Scientist: The binder covers a largely hydrophobic patch of loops and strands on a phage-related protein from Xylella fastidiosa.

The target: MKSENDNADYSIILSQLRIARLFGHNLLVLKDNSGKLISEIDGLATSKNGETKPVGYLPSDRLKAFEFKSALLYKSSQAQIALINANKEICLNKWNVALNAITLINTKNLPYPIFGLGKNSNSVTSTLIRCMDLHEPQIPSGGIAPFSGEILLSEAEIEKLQSALISR

The starting minibinder, 63 residues: FNFDYDIDEVKEYYPDDELYEAFEEIFEFFKELENGELEESEEELLKKFLKKRKKFMKLYEKR

Backbone model:
């Protein structure tokens, strides 16, 4: 039973880049109905000068989230799984909640835990999935993604982000 | 990603010789992981990383 939007769905995909062949870096991508990447979101360690890093190692490093309008770290060969396949409106509404969550996370100016032992970029991704009200599955053939599943926003903050969709 | 760092910047935060050497050990480990074909399992490599980080943090917290 397909809707009139079933010509091809948009999708939000959880994908894993392997760093140093050992650590998983989980990231999100939005693809359109032809499978073209529209957007990528990553949590990244960020220097005091705003430069992104593969890992934070200085007390001045911060955990920030970024949207990119083209592939930055994503490759179709990565271990990955669709979080949702749905029509354009549903996927774009979910993605917009994630973008609003990025703004809130960045406002907190969170320290990056030195060498990633603590809530890190994987926690950004898990937080965004939670904000979008999506289930976070295990990535097939994925490796260790330290601190995935950890949440950076309070329940009240998440509820506020989710209720903003209703106003529009 | 580039695993290089600015030596002067790092020494600004980690100036003690023992502390800086512990920092270097972690980055050399990352370079080995990235460049070399290590035979250990992921679990064993993770344990090695955690041991090196623990050593670094102990020195850092003592300063």
């Amino acid at each position: 039973m397909k809707s009139e939007n079933d010509n091809a769905d948009y999708s939000i995909i959880l994908s894993q880049l392997r760093i140093a062949r050992l650590f998983g870096h989980n990231l999100l991508v939005l693809k359109d109905n032809s499978g073209k990447l529209i957007s990528e979101i990553d949590g990244l360690a960020t220097s005091k000068n705003g430069e992104t890093k593969p890992v934070g190692y200085l007390p001045s490093d911060r955990l920030k989230a970024f949207e990119f309008k083209s592939a930055l770290l994503y490759k179709s060969s990565q271990a990955q799984i669709a979080l949702i396949n749905a029509n354009k409106e549903i996927c774009l509404n979910k993605w917009n909640v994630a973008l609003n969550a990025i703004t809130l996370i960045n406002t907190k100016n969170l320290p990056y835990p030195i060498f990633g032992l603590g809530k890190n970029s994987n926690s950004v991704t898990s937080t965004l999935i939670r904000c979008m009200d999506l289930h976070e599955p295990q990535i097939p053939s994925g490796g260790i993604a330290p601190f995935s599943g950890e949440i950076l926003l309070s329940e009240a903050e998440i509820e506020k982000l989710q209720s903003a969709l209703i106003s529009r | 990603f580039n695993f290089d760092y600015d030596i002067d910047e790092v020494k600004e935060y980690y100036p003690d010789d023992e502390l800086y050497e512990a920092f270097e050990e972690i980055f050399e480990f990352f370079k080995e992981l990235e460049n070399g074909e290590l035979e250990e399992s992921e679990e064993e490599l993770l344990k090695k990383f955690l041991k090196k980080r623990k050593k670094f943090m102990k020195l850092y917290e003592k300063r």

How do they meet?

Colleague: The binder's opening loop and first helix cover target P54 and Y57 through S60. Its second and third helices reach target A20 through F23 and I114 through L117. All structures and outcomes here are computed predictions, untested by experiment.

Scientist: What does E9Q+L50I do?

Colleague: Predicted affinity is essentially unchanged, so the start remains the incumbent. In helix 1, Q9 touches target L58 as glutamate does, suggesting the charge is dispensable. In helix 3, I50 gives up leucine's contact with target L117.

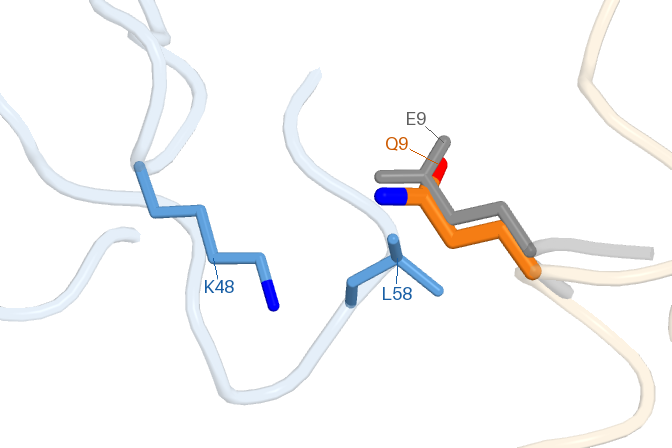
E9Q near target K48 and L58, with the old side chain gray, the new one orange and target residues blue. Throughout, dashed lines are the polar contacts of just the one model drawn; the text counts only contacts that most of the models share.

Scientist: And E24K+I26V, in helix 2?

Colleague: It outperforms in silico and becomes the incumbent. Position 24 has no stable target contact either way, and the smaller V26 still meets target F115. Binder F30 shifts from that ring to target I19, A20 and V55. Repacking may help, but neither mutation is isolated.

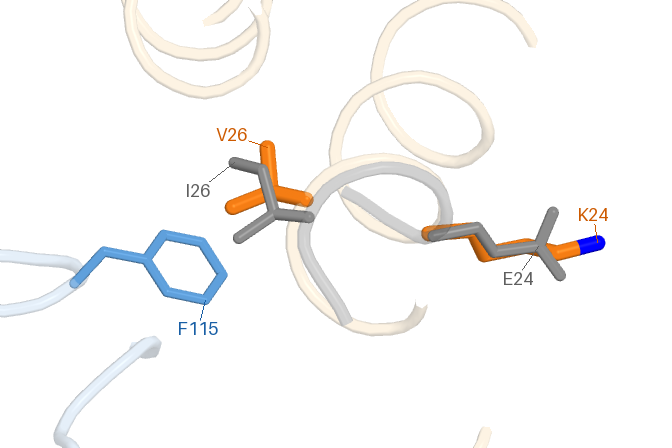
I26V and E24K, with target F115.

Scientist: What about E9D+L46I+F49V?

Colleague: Predicted affinity is lower. The shorter D9 only grazes target L58. In helix 3, I46 trades target L22 for I144, while V49 still touches target F23. Less hydrophobic coverage may be the cost.

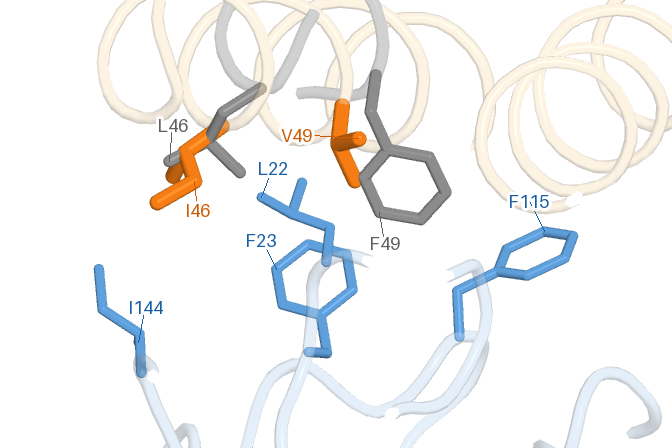
L46I and F49V, with target L22, F23, F115 and I144.

Scientist: How does D4G+R53Y fare?

Colleague: It ties by the score, and the incumbent stays. G4, in the opening loop, gains a backbone hydrogen bond to target Y57. Y53 loses arginine's bond to the target I114 backbone but still lies against target F115 and L117.

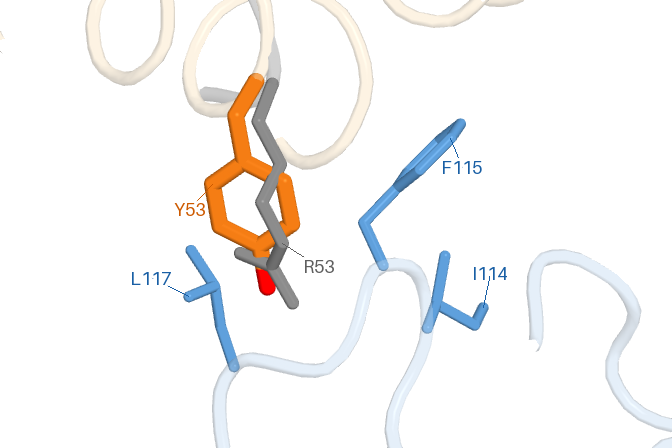
R53Y, with target I114, F115 and L117.

Scientist: Next is F1M+V10A+E42Q.

Colleague: That brings a large predicted loss. M1 keeps target K53 and P54 but lacks the ring's reach to L44 and L73. Neutral Q42 cannot keep the salt bridge to target R18, and A10 shrinks a marginal contact. Any of these could contribute.

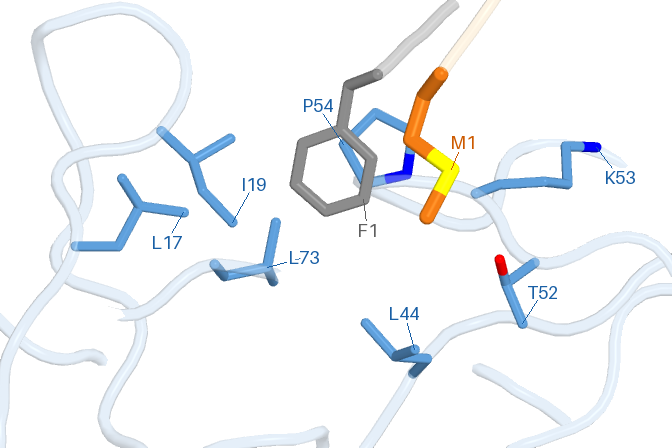
F1M, with target residues including L44, K53, P54 and L73.

Scientist: And F30L+E42D?

Colleague: Predicted affinity is higher, and both carry forward. L30, in helix 2, leaves target I19, A20, F23 and V55 for F115. The shorter D42, in helix 3, moves its salt bridge from target R18 to R21, which binder L45 now touches too. The fit around that arginine may be better.

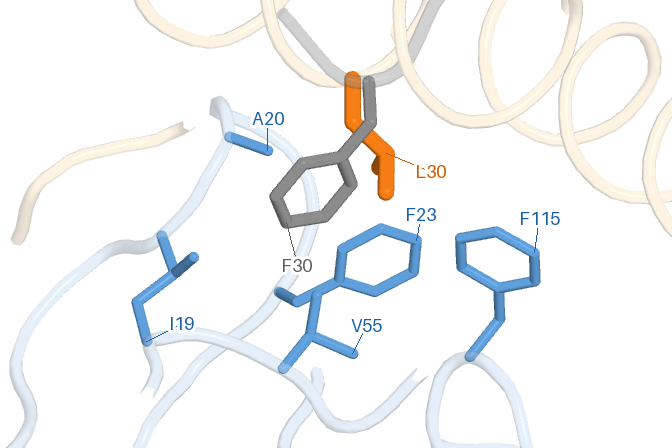
F30L, with target I19, A20, F23, V55 and F115.

Scientist: What happens with E40Q+R53K+M57R?

Colleague: This variant underperforms in silico. Q40 keeps the loop's backbone bond to target R21, and K53 bonds to the backbone of target F115 instead of I114. R57 loses methionine's contact with target I114, plausibly because a charged group suits that nonpolar side chain poorly.

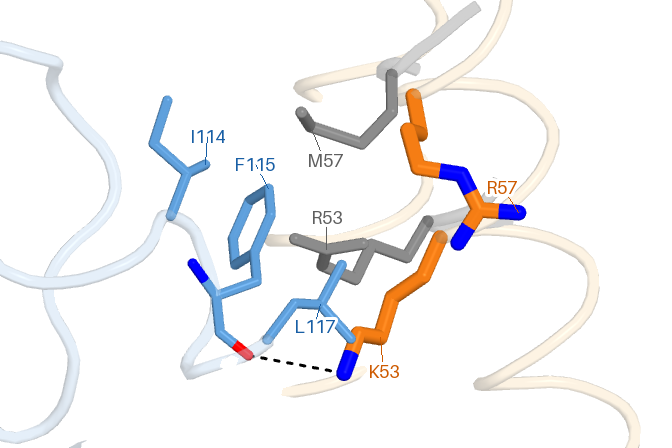
R53K and M57R, with target I114, F115 and L117.

Scientist: Consider L33Y+E34A+D42N.

Colleague: It is inferior by the score, although Y33, in helix 2, adds hydrogen bonds to the target backbone at I19, L22 and F23. A34 loses its bond to target A20, N42 reduces the target R21 salt bridge to a hydrogen bond, and binder F1 sheds contacts. Those losses may outweigh the additions.

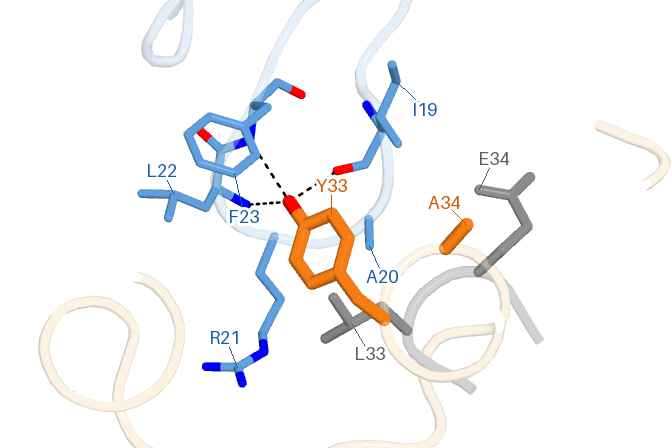
L33Y and E34A, with target I19 through F23.

Scientist: What about V26W+L33I?

Colleague: The result is a predicted loss. W26 adds bulk yet still meets only target F115. I33, branched close to its backbone, trades target L22 for R21, and binder M57 loses target I114. Both shapes may fit less comfortably.

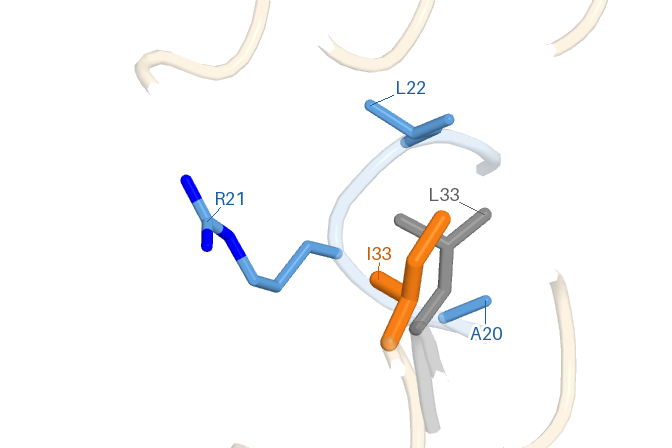
L33I, with target A20, R21 and L22.

Scientist: And Y14Q+L38I+E40R?

Colleague: Predicted affinity is much lower. In the loop after helix 1, Y14 bonds to the target Y57 backbone and covers L58 and P59, whereas Q14 hardly reaches the target. Binder Y13 also loses target S60. I38 and R40 retain their backbone bonds to target R21, so the missing tyrosine is the likeliest cause.

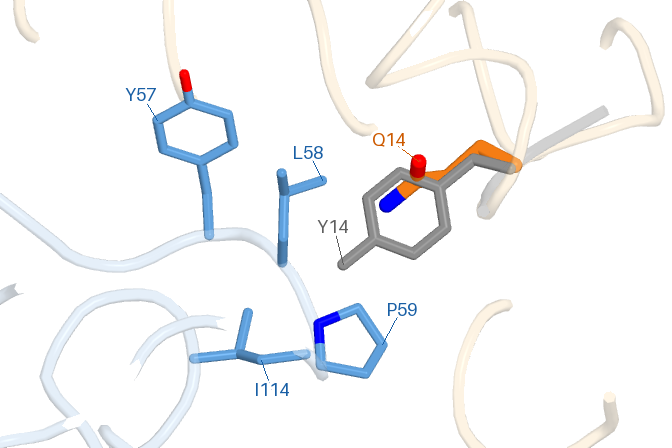
Y14Q, with target Y57, L58, P59 and I114.

Scientist: How about F23K+F49V+R53M?

Colleague: It underperforms badly in silico. Binder F23, in helix 2, spans target Y57 and F115, but lysine keeps only Y57 and brings charge into an aromatic cluster. M53 loses the bond to target I114 and contact with L117, while V49 still meets target F23. Together they probably weaken the hydrophobic center.

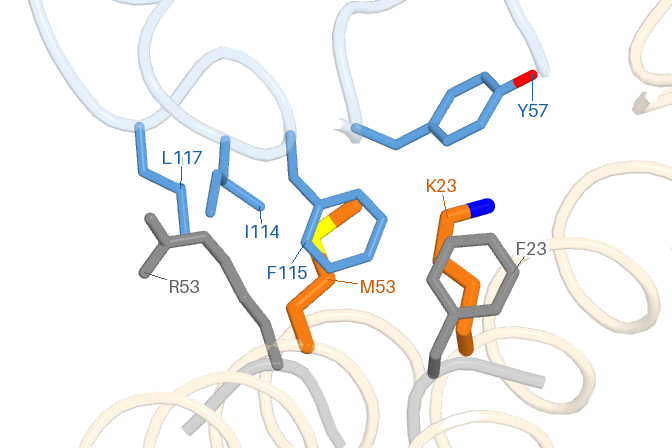
R53M and F23K, with target Y57, I114, F115 and L117.

Scientist: Next is F27M+E40Q+R63Q.

Colleague: This is superior by the score and becomes the incumbent. Flexible M27, in helix 2, reaches both target Y57 and F115, where phenylalanine meets only Y57. Binder F3 also gains target A20 and V55. Q40 keeps its backbone bond and position 63 stays off the interface, so improved packing is plausible, though unproven.

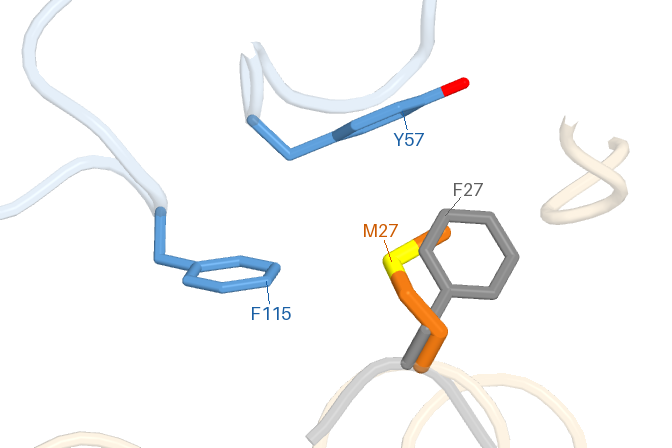
F27M, with target Y57 and F115.

Scientist: What does F3N+Y13A do?

Colleague: Predicted affinity is lower. Polar N3 abandons the nonpolar patch of target I19, A20, P54 and V55. A13 loses the hydrogen bond to target S60 and only brushes L58 and P59. Either missing ring could explain it.

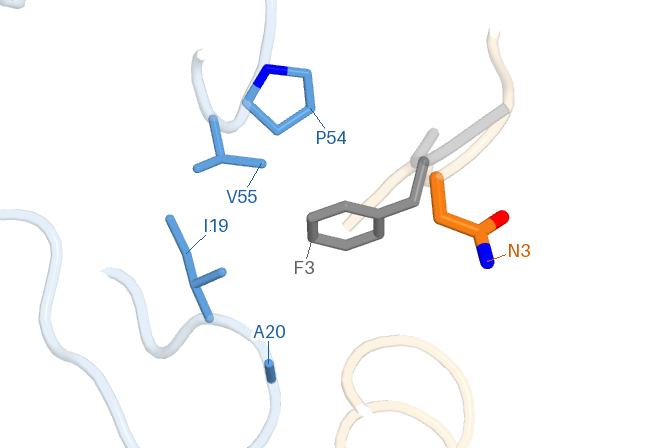
F3N, with target I19, A20, P54 and V55.

Scientist: And E9Q+L33P?

Colleague: The predicted loss is large. Q9 still touches target L58, and it also appears in the earlier tie. Suspicion therefore falls on P33, which loses target A20 and L22 and, lacking a backbone amide hydrogen, may disrupt helix 2.

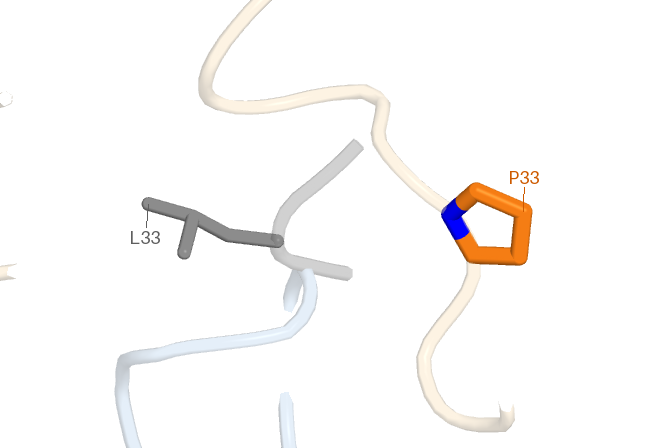
L33P, with the old binder overlaid on the new pose and no target residue near enough to draw.

Scientist: What about V26Y+M57I?

Colleague: It is inferior by the score. Y26 meets target F115 just as valine does, gaining no partner for its size. I57 moves from target I114 to L117. Crowding at 26 or the loss of methionine's reach could be responsible.

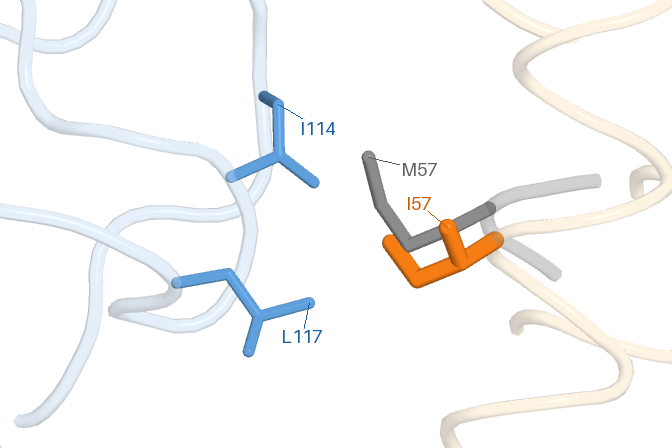
M57I, with target I114 and L117.

Scientist: How does V10E+D42E+L46E fare?

Colleague: Predicted affinity is far lower. E10 touches target Y57 and L58, and E42 returns the salt bridge to target R18. E46 loses leucine's packing against target L22 and F23. Placing acids beside these hydrophobic residues is probably costly, because charges prefer water.

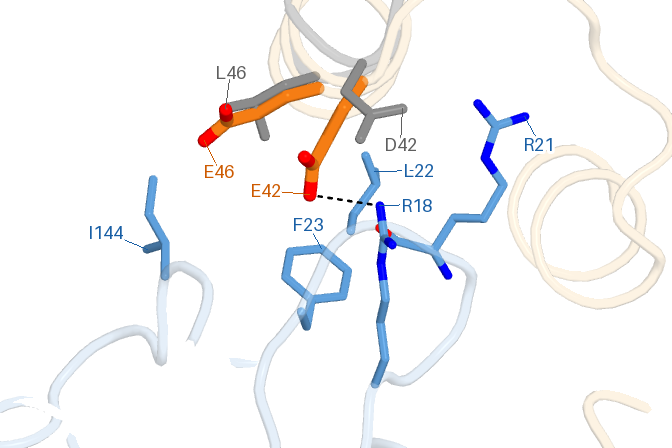
D42E and L46E, with target R18, R21, L22, F23 and I144.

Scientist: And Y5F+Q40E+R53Y?

Colleague: It draws level in silico, so the incumbent stays. F5 meets target Y57 without the hydroxyl, and E40 keeps the backbone bond to target R21. Y53 again covers target F115 and L117 without arginine's hydrogen bond, suggesting that bond is optional.

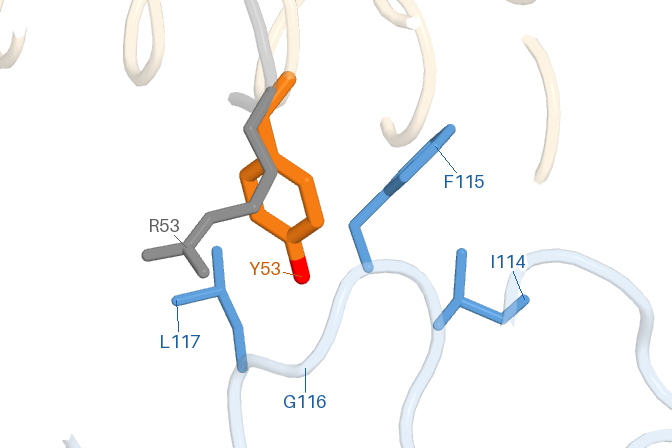
R53Y, with target I114 through L117.

Scientist: What about L38I+S41A?

Colleague: It underperforms in silico. Both lie in the loop before helix 3. Binder positions 38 and 40 lose their backbone bonds to target R21, D42 loses its salt bridge, and A41 makes no lasting contact. I38 keeps its bond in the earlier variant, so losing serine may help unsettle the loop.

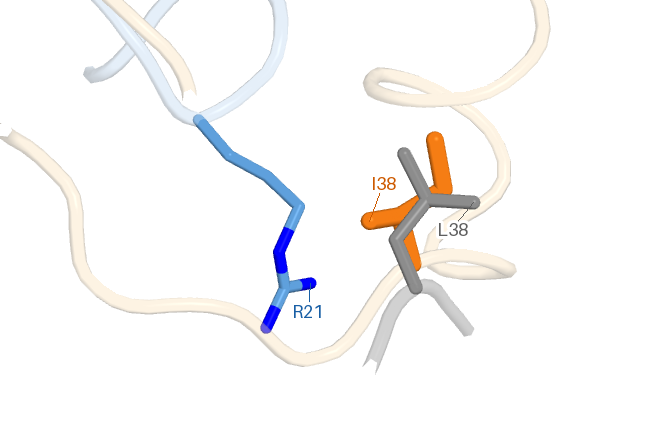
L38I, with target R21.

Scientist: Which design is best overall?

Colleague: The one carrying E24K+I26V+F27M+F30L+E40Q+E42D+R63Q. It is far superior to the start by the score, with a confidently predicted interface.

Its sequence: FNFDYDIDEVKEYYPDDELYEAFKEVMEFLKELENGELEQSDEELLKKFLKKRKKFMKLYEKQ

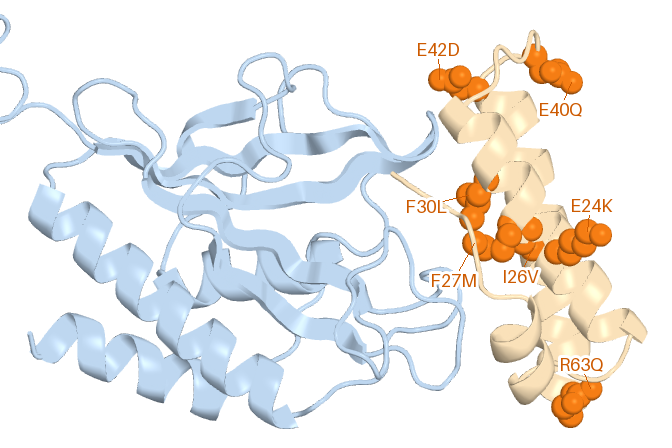
The final complex, with the target pale blue, the binder pale orange and the changed side chains as orange spheres.

Scientist: So what does this target want from a binder?

Colleague: The predictions favor broad hydrophobic coverage, though mutations arrive in groups and individual roles remain inferences. Binder F1 and F3 supply rings around target I19 and P54, while Y13 and Y14 combine packing with hydrogen bonds along target Y57 through S60. Around target F115, they favor an aromatic at binder 23, the moderately sized V26, M27 and L30, and arginine or tyrosine at 53. Binder M57 covers target I114, and leucines at 33 and 46 cover target L22. Target R21 is best met by aspartate at binder 42 and backbone bonds from the preceding loop.

The predictions disfavor charge at binder 23, 46 or 57, large rings at 26, proline at 33, and stripping the aromatics from 1, 3, 13 or 14.